Researcher: The target is the lichenan-specific phosphotransferase enzyme IIA component from Bacillota.

Target sequence: MEEVLMEIIANAGSARSKAMESIVKVKNGHSELAKNSIEEANTFLEKAYNVQTKLIQDEVAGNKTELNLLMVHAQDHLMNAMTVRDLAEEIVEIYERFS

Starting antibody Fv: VH: EVQLQESGPSLVKPSQTLSLTCSVTGDSITDGLWSWIRKFPGNKLEYMGYINDEGKTYYHPSLKSRISITRDTSKNQYYLQLNSVTTEDTATYYCARGSLKYWGQGTSVTVSS VL: DIVLTQSPATLSVTPGDSVSLSCRASQSVRLSLHWYQQKSHESPRLLIKYADILMSGIPSRFSGSGSGTDFTLSINSVETEDFGMYFCQQSRTTLKTFGGGTKLEIK

In silico complex, binder last:
Amino acid sequence: MEEVLMEIIANAGSARSKAMESIVKVKNGHSELAKNSIEEANTFLEKAYNVQTKLIQDEVAGNKTELNLLMVHAQDHLMNAMTVRDLAEEIVEIYERFS
Amino acid sequence: EVQLQESGPSLVKPSQTLSLTCSVTGDSITDGLWSWIRKFPGNKLEYMGYINDEGKTYYHPSLKSRISITRDTSKNQYYLQLNSVTTEDTATYYCARGSLKYWGQGTSVTVSS
Amino acid sequence: DIVLTQSPATLSVTPGDSVSLSCRASQSVRLSLHWYQQKSHESPRLLIKYADILMSGIPSRFSGSGSGTDFTLSINSVETEDFGMYFCQQSRTTLKTFGGGTKLEIK
């Protein structure tokens, strides 16, 4: 269980890092590299989603898991990374069109 | 001021490997995203893939088993290698910078016995 | 894979006519749709980026519109140098795709 939750945190962290890199790249005039970084962020998010989806499917099937702070922490990292990625994508589009 | 120039053979036999070079001037290939595109007889364009600033490559799924894009940053060149070619790989091959504003002249490659 | 469908495949016109070329995407590309002109034995030339931004040096008779899945390239009063192939291209993904093209021809 702890190893699975750490996998979510690690992939979410990598996704957030790549999303923030995309903003730096587009501010420096590298819009295609910025989009490439967002696609890398999406790959990390997909890995974290696959792990989370499996946990949800197990709970729906009656294999309940006790809630702990590490699970809440993992979910927070995933949600934050998704939000940062979504906003980074919007920022890149603004720069592409209006710069 | 960015300029791209393709070079390589104009004729390749079936089952052989097509190898092309793109020479870039006016910009460093470590600054940006660098692409290969081809145009078939009949005016169909296909985006083949790219190499990014970290040297990581991304390929069209239909070519993934046969394509390789590499670079030599000291020569400011990047390369296309397409294995096991058939007559259906006959096309004009272009190199282009990532936004596809800057294109090479294109090089015509015929795959024929 | 994002498929771009251009119509018509061929457009036959007289110089001075105004025309519209269509590009439809299989899913939303938002504003990441670009238009190219290619004449015989030349490399493609970027006309319009991001749906409606005219590139420097392109005549003002060219314009673009649309968003999401439906896009239009318009040419007001076609000139003889405008005949050739026109392609749309999406950059919503880094592995780009092109439309099948519209041939703009005389008569």
């Amino acid at each position: 269980m702890e190893e699975v939750l750490m996998e979510i945190i690690a992939n979410a962290g990598s996704a957030r890092s790549k999303a923030m890199e995309s903003i730096v790249k587009v501010k420096n005039g590298h819009s295609e590299l910025a989009k490439n970084s967002i696609e890398e962020a999406n790959t990390f998010l997909e890995k974290a989603y696959n792990v989370q989806t499996k946990l949800i499917q197990d709970e729906v099937a009656g294999n309940k898991t006790e809630l702990n702070l590490l699970m809440v922490h993992a979910q927070d990292h995933l949600m934050n990374a998704m939000t940062v990625r979504d906003l980074a994508e919007e920022i890149v589009e603004i720069y592409e069109r209006f710069s | 001021e960015v300029q791209l120039q393709e070079s390589g053979p104009s004729l390749v036999k079936p089952s052989q490997t097509l190898s092309l070079t793109c020479s870039v001037t006016g910009d460093s290939i470590t600054d940006g995203l660098w692409s290969w595109i081809r145009k078939f007889p009949g005016n169909k364009l296909e985006y083949m893939g790219y190499i990014n600033d970290e040297g990581k490559t991304y390929y069209h799924p239909s070519l993934k088993s046969r394509i390789s894009i590499t670079r030599d940053t000291s020569k400011n060149q990047y390369y296309l290698q397409l294995n096991s070619v058939t007559t259906e790989d006959t096309a004009t091959y272009y190199c282009a910078r990532g936004s596809l504003k800057y294109w090479g002249q294109g090089t015509s490659v015929t795959v024929s016995s | 894979d994002i498929v771009l469908t251009q119509s018509p495949a061929t457009l036959s016109v007289t110089p001075g006519d105004s025309v519209s070329l269509s590009c439809r995407a299989s899913q939303s590309v938002r504003l990441s749709l670009h238009w190219y002109q290619q004449k015989s034995h030349e490399s493609p030339r970027l006309l319009i980026k991001y749906a409606d931004i005219l590139m420097s040096g392109i005549p003002s008779r060219f314009s673009g519109s649309g968003s999401g899945t439906d896009f239009t390239l318009s040419i007001n009063s076609v000139e003889t140098e405008d005949f050739g192939m026109y392609f749309c291209q999406q950059s919503r993904t880094t592995l780009k795709t092109f439309g099948g093209g519209t041939k703009l021809e005389i008569k």

Modeller: All structures and outcomes here are computed, inferred from predictions rather than measured.

Researcher: Numbering sequentially along the heavy (H:) and light (L:) chains, with target residues unprefixed, what do H:p.Leu33Glu and L:p.Tyr50His do?

Modeller: H:Leu33 rests against Glu32, while L:Tyr50 hydrogen-bonds to Glu96 and, through a backbone contact, Arg97. Predicted binding is far weaker, with no reliable placement of the antibody. A glutamate facing Glu32 may be repelled, but either swap could be responsible.

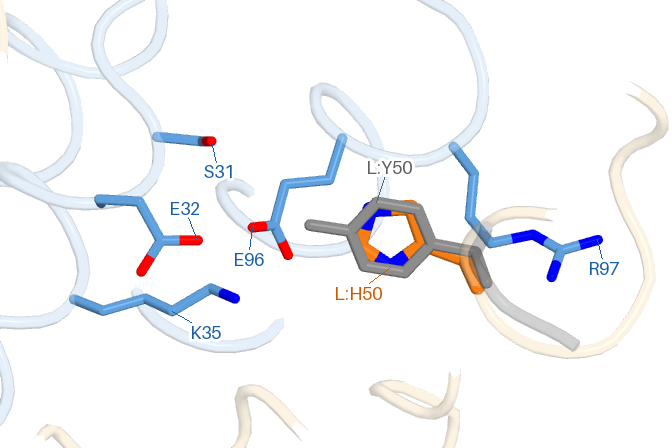
L:p.Tyr50His near Glu96 and Arg97, with the old side chain gray, the new one orange and target residues blue. These views use one predicted model apiece and draw its polar contacts as dashes; the text counts only contacts that most of the models share.

Researcher: What about H:p.Leu33Ser alone?

Modeller: It replaces the same leucine against Glu32, and underperforms in silico. Serine only grazes Glu32 and the target's Leu33, and L:Thr94 stops packing against Asn36. Leucine's nonpolar bulk probably fills space that serine leaves empty.

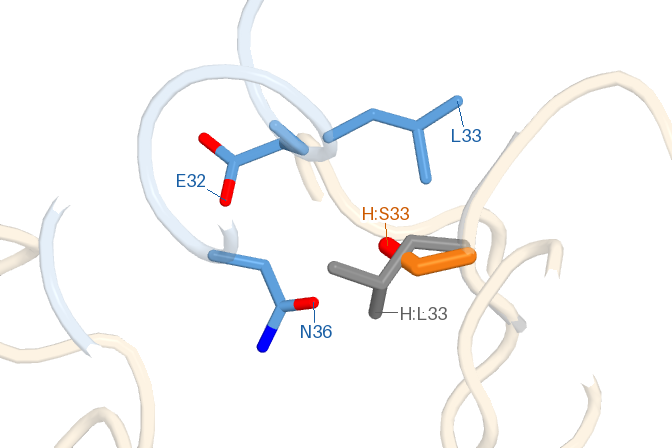
H:p.Leu33Ser near target Glu32, Leu33 and Asn36.

Researcher: And H:p.Leu33Ser with H:p.Glu54Ser and H:p.Tyr58Arg?

Modeller: Besides the leucine contact, this involves H:Glu54, paired with Lys18 but near acidic Glu21 and Glu40, and H:Tyr58, which touches Asn36 and hydrogen-bonds to Glu40. Predicted binding is reduced. H:Arg58 forms a salt bridge with Glu39, but H:Ser54 has no lasting contact and H:Asn52 loses its bond to Asn36. The additions evidently fail to rescue H:Ser33.

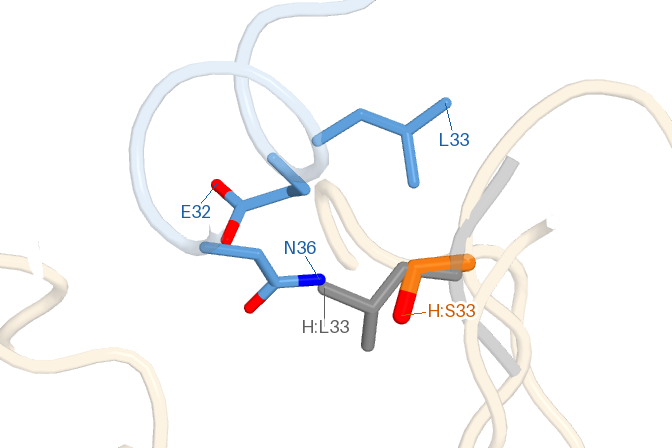
H:p.Leu33Ser beside target Glu32, Leu33 and Asn36.

Researcher: How do H:p.Tyr50Thr, H:p.Asp53Tyr and H:p.Tyr58Thr fare?

Modeller: Both tyrosines lie against Asn36, and H:Asp53 against the target's Leu33. The result is far inferior by the score, with no trustworthy binding arrangement. Removing two rings may strip the cover from Asn36, though the new tyrosine could also interfere. We keep the starting design.

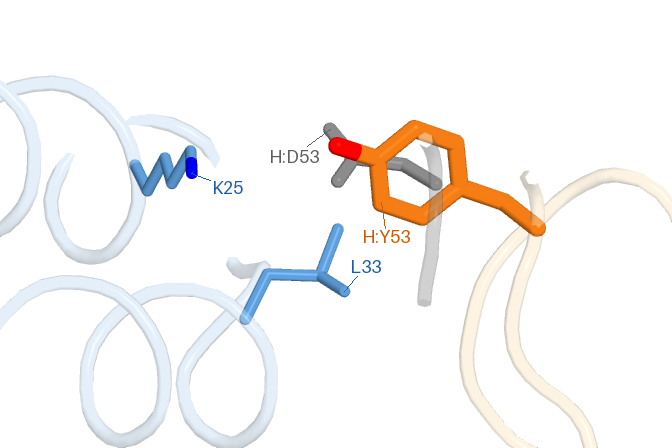
H:p.Asp53Tyr near target Lys25 and Leu33.

Researcher: What happens with L:p.Tyr50Val?

Modeller: This CDR-L2 tyrosine packs against Glu96 and makes hydrogen bonds there and at Arg97. Predicted binding is stronger, so this becomes the working design. Valine nestles against both residues and keeps the backbone bond to Arg97; H:Leu33 also reaches the target's Leu33, while L:Leu31 loosens from Arg97. A compact nonpolar group seems to suit their side-chain stems, making the Glu96 bond expendable.

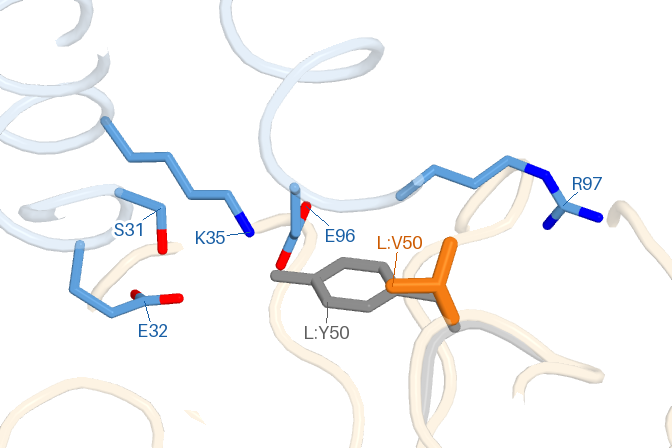
L:p.Tyr50Val near Glu96 and Arg97.

Researcher: On that background, what about H:p.Asn52Ser, H:p.Asp53Ser and L:p.Leu31Gln?

Modeller: H:Asn52 hydrogen-bonds to Asn36, H:Asp53 now pairs with Lys25 while touching the target's Leu33, and L:Leu31 brushes Arg97. The trio underperforms the working design in silico. Both serines merely skim the target's Leu33, H:Glu54 loses Lys18, and L:Gln31 stays marginal. The lost polar contacts probably outweigh new bonds elsewhere to His30 and Asn36.

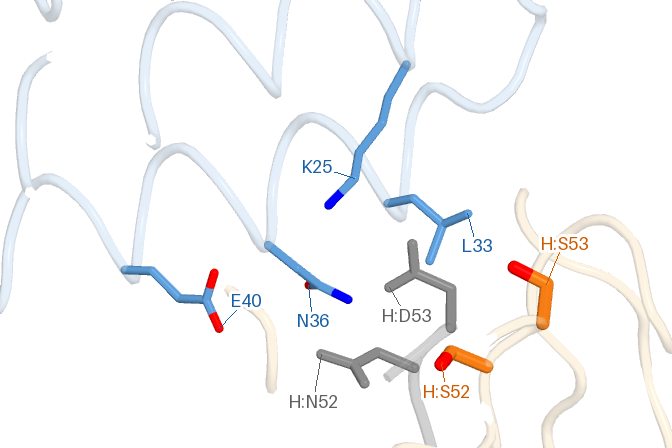
H:p.Asn52Ser and H:p.Asp53Ser near target Lys25, Leu33, Asn36 and Glu40.

Researcher: Consider H:p.Gly32Asp, H:p.Tyr50Trp and L:p.Ile53Val.

Modeller: H:Gly32 scarcely reaches the target's His30 and Leu33, H:Tyr50 bonds to and covers Asn36, and L:Ile53 leans on Arg97. Predicted binding is improved, and all three join the working design. H:Asp32 hydrogen-bonds to His30 and packs against it, H:Trp50 covers Asn36 without the bond, and L:Val53 still meets Arg97. H:Tyr58 loses its Glu40 bond. The new His30 contact or the broader ring may help, but neither is isolated.

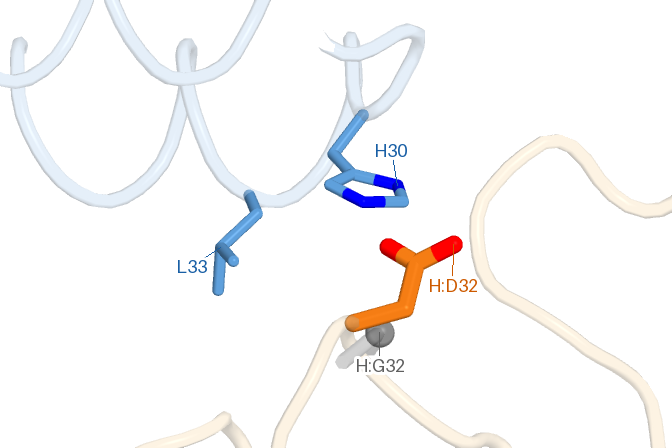
H:p.Gly32Asp near target His30 and Leu33.

Researcher: What do H:p.Tyr58Gly and L:p.Leu31Ser do?

Modeller: By now H:Tyr58 has no persistent contact, and L:Leu31 only brushes Glu93 and Arg97. The pair outperforms the working design in silico, and both are carried forward. Neither new residue adds contacts, but L:Thr94 regains packing against Lys35 and Asn36 and a backbone bond to Glu39. H:Asp32 lets go of His30, and H:Glu54 of Lys18. Shedding idle bulk perhaps lets CDR-L3 settle closer.

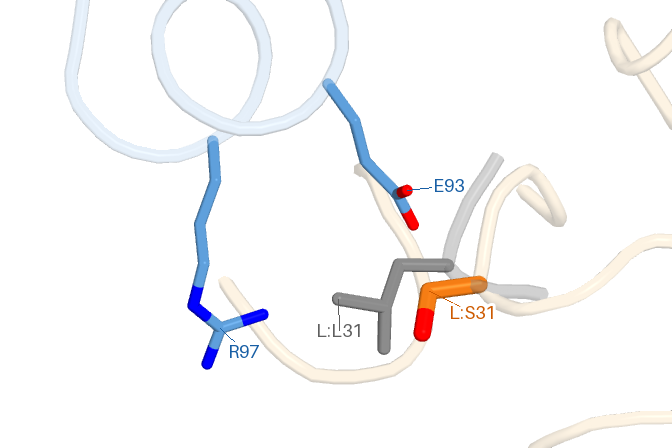
L:p.Leu31Ser near Glu93 and Arg97.

Researcher: How about H:p.Asp31Asn with L:p.Ser91Tyr?

Modeller: H:Asp31 makes a backbone hydrogen bond with His30, and L:Ser91 holds Lys35 through both backbone and side chain. Predicted binding is weaker. Both backbone bonds survive, but tyrosine loses the serine's side-chain bond. That is the likelier cause, suggesting that a small hydroxyl suits Lys35.

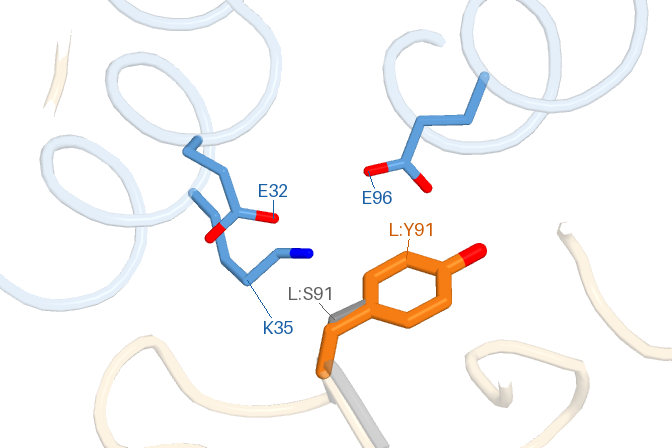
L:p.Ser91Tyr near Glu32, Lys35 and Glu96.

Researcher: And L:p.Lys96Thr?

Modeller: This CDR-L3 lysine lies against Glu32 and forms a salt bridge with it. Predicted binding is essentially unchanged, so the lysine stays. Threonine makes no lasting contact, while H:Asp32 returns to His30 and H:Glu54 to Lys18. The bridge may be worth little, or those gains may offset its loss.

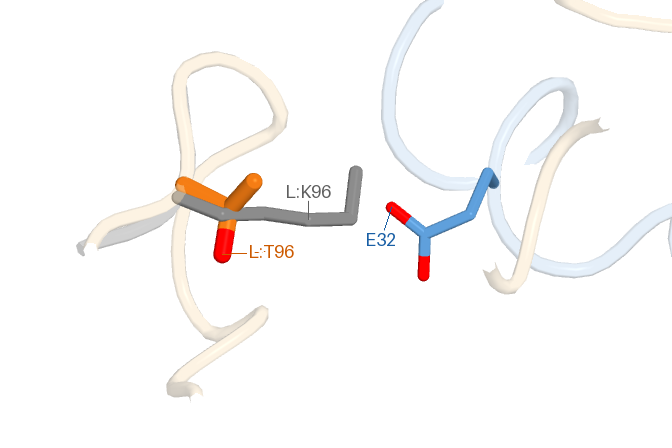
L:p.Lys96Thr near Glu32.

Researcher: What comes of H:p.Gly98Asp with L:p.Val50Ala?

Modeller: H:Gly98, in CDR-H3, just reaches Glu32, and L:Val50 packs against Glu96 and Arg97. This round is inferior by the score. Aspartate presses a negative charge against Glu32, and alanine hardly reaches Arg97. Repulsion and lost packing are both plausible costs, despite a new bond from L:Ser91 to Glu96.

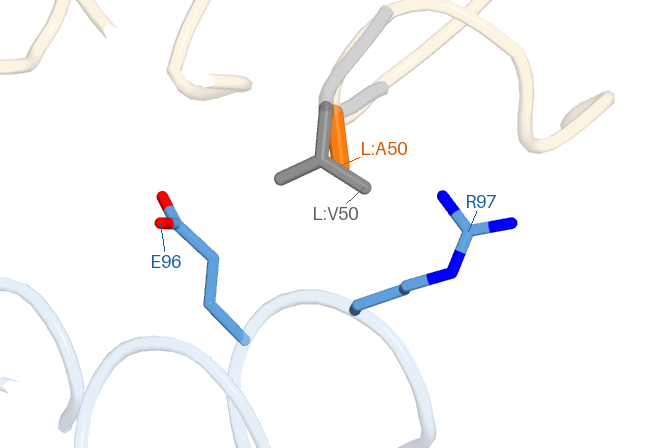
L:p.Val50Ala near Glu96 and Arg97.

Researcher: Does H:p.Asp31Thr make a difference?

Modeller: The aspartate's contact is its backbone bond with His30. The variant performs about the same in silico and is not adopted. Threonine keeps that bond, which probably explains the tolerance: backbone bonding needs no particular side chain.

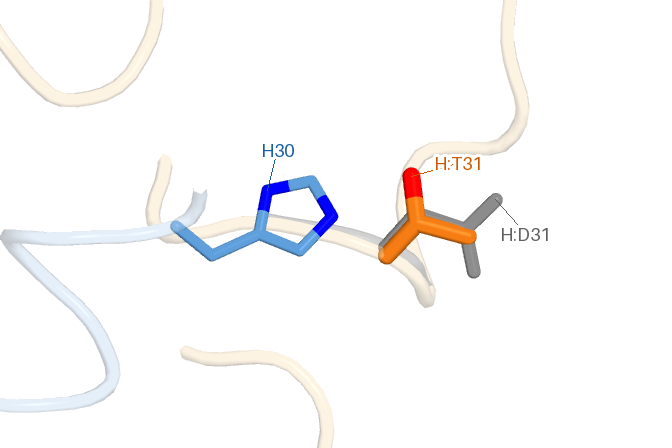
H:p.Asp31Thr near His30.

Researcher: What about L:p.Arg30Lys?

Modeller: This CDR-L1 arginine forms salt bridges with Glu90 and Glu93. Predicted binding holds level, and arginine remains. Lysine makes both bridges too, so positive charge on a long side chain seems to be enough.

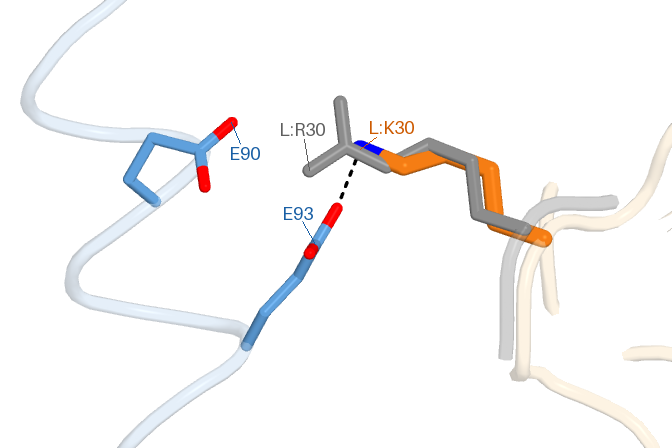
L:p.Arg30Lys near Glu90 and Glu93.

Researcher: And H:p.Asp53Gly with L:p.Lys96Arg?

Modeller: H:Asp53 rests on the target's Leu33, and L:Lys96 pairs with Glu32. Together the swaps reduce predicted binding. Arginine keeps the bridge and adds bonds to Asn36 and the Glu32 backbone, but glycine loses contact. The H:Asn52 bond to Asn36 and the L:Ser91 backbone bond to Lys35 also disappear. Arginine may displace its neighbours, or glycine may loosen CDR-H2.

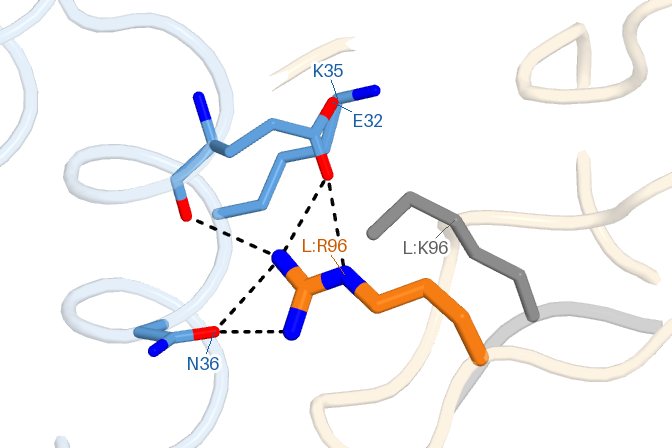
L:p.Lys96Arg near Glu32, Lys35 and Asn36.

Researcher: How do H:p.Asn52Thr and L:p.Arg30Gln compare?

Modeller: The asparagine bonds to Asn36, and the arginine bridges Glu90 and Glu93. This design underperforms in silico. Threonine trades the bond for packing against the target's Leu33, while neutral glutamine only skims Glu93. Either loss could account for it.

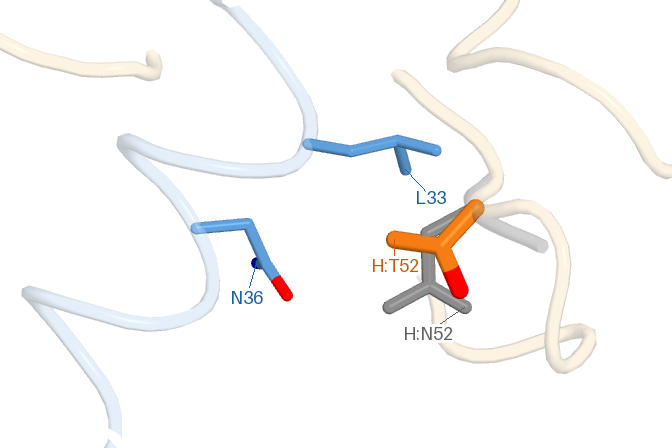
H:p.Asn52Thr near target Leu33 and Asn36.

Researcher: What about L:p.Ser32Asn and L:p.His34Leu?

Modeller: Both old residues brush Glu96, and the serine also Lys35. By the score the designs are about equal, so neither swap is kept. Asparagine grazes Glu93 and Glu96, and leucine has no stable contact. These positions seem to contribute little.

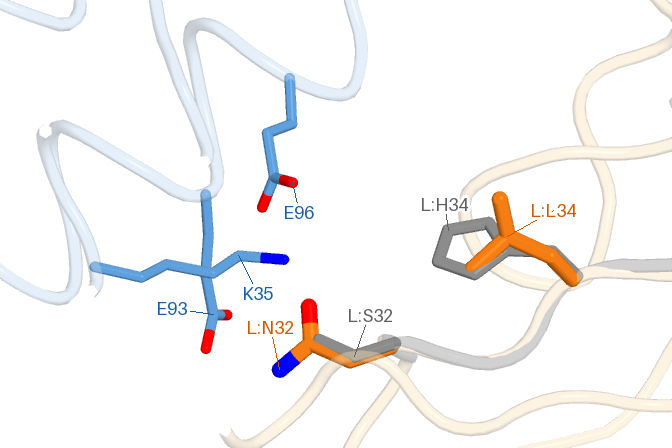
L:p.Ser32Asn and L:p.His34Leu near Lys35, Glu93 and Glu96.

Researcher: And H:p.Asn52Gln with H:p.Gly98Ile?

Modeller: H:Asn52 supplies its Asn36 bond, and H:Gly98 lightly touches Glu32. Predicted binding is much weaker. Yet glutamine keeps the bond and packs against the target's Leu33, while isoleucine has no lasting contact. The contacts don't explain so large a drop; isoleucine might distort CDR-H3.

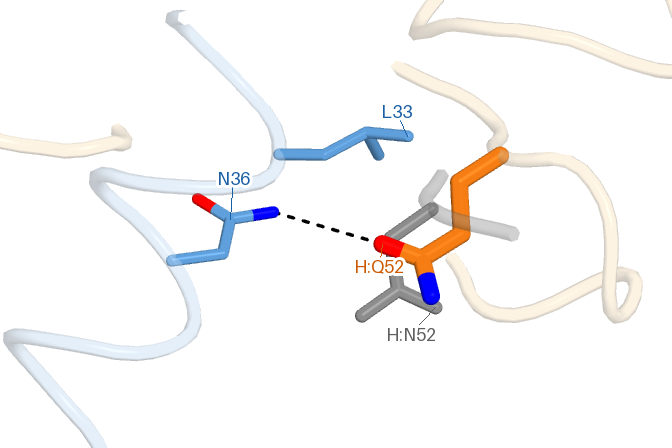
H:p.Asn52Gln near target Leu33 and Asn36.

Researcher: Which design comes out best overall?

Modeller: The working design from round eight, far superior to the start by the score and with a confidently predicted interface. It carries H:p.Gly32Asp, H:p.Tyr50Trp, H:p.Tyr58Gly, L:p.Leu31Ser, L:p.Tyr50Val and L:p.Ile53Val.

Its sequence is: VH: EVQLQESGPSLVKPSQTLSLTCSVTGDSITDDLWSWIRKFPGNKLEYMGWINDEGKTGYHPSLKSRISITRDTSKNQYYLQLNSVTTEDTATYYCARGSLKYWGQGTSVTVSS VL: DIVLTQSPATLSVTPGDSVSLSCRASQSVRSSLHWYQQKSHESPRLLIKVADVLMSGIPSRFSGSGSGTDFTLSINSVETEDFGMYFCQQSRTTLKTFGGGTKLEIK

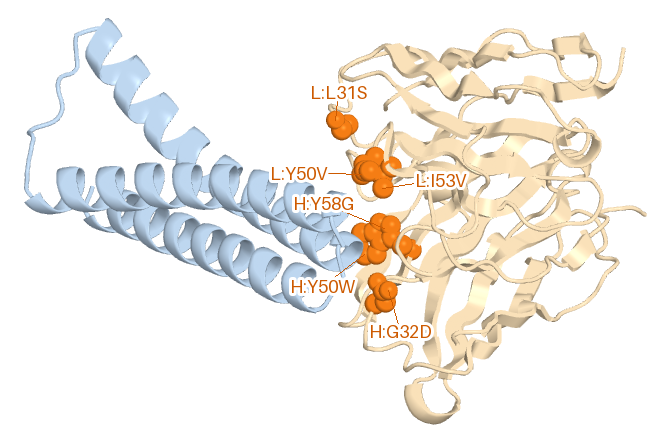
The final complex, with the target pale blue, the binder pale orange and side chains differing from the start as orange spheres.

Researcher: So what does this target want from a binder?

Modeller: The predictions favor close packing and complementary charge on two helical patches. On the first, they favor leucine at H:33 against Glu32, an aromatic ring at H:50 and asparagine at H:52 against Asn36, and aspartate at H:53 beside the target's Leu33. Small hydroxyl residues at L:91 and L:94 hold Lys35 and Glu39, and H:Lys56 pairs with Glu40.

On the second, they favor compact nonpolar valine at L:50 against Glu96 and Arg97, with L:Val53 and L:Asp52 also meeting Arg97. Arginine or lysine at L:30 suits Glu90 and Glu93, and L:Arg92 pairs with Glu89. Small residues work at H:58 and L:31.

They argue against acids facing Glu32, serine at H:33, bulk at L:91, losing the charge at L:30, and replacing H:Asn52 or H:Gly98. Apart from the serine, those warnings come from combined swaps and remain tentative.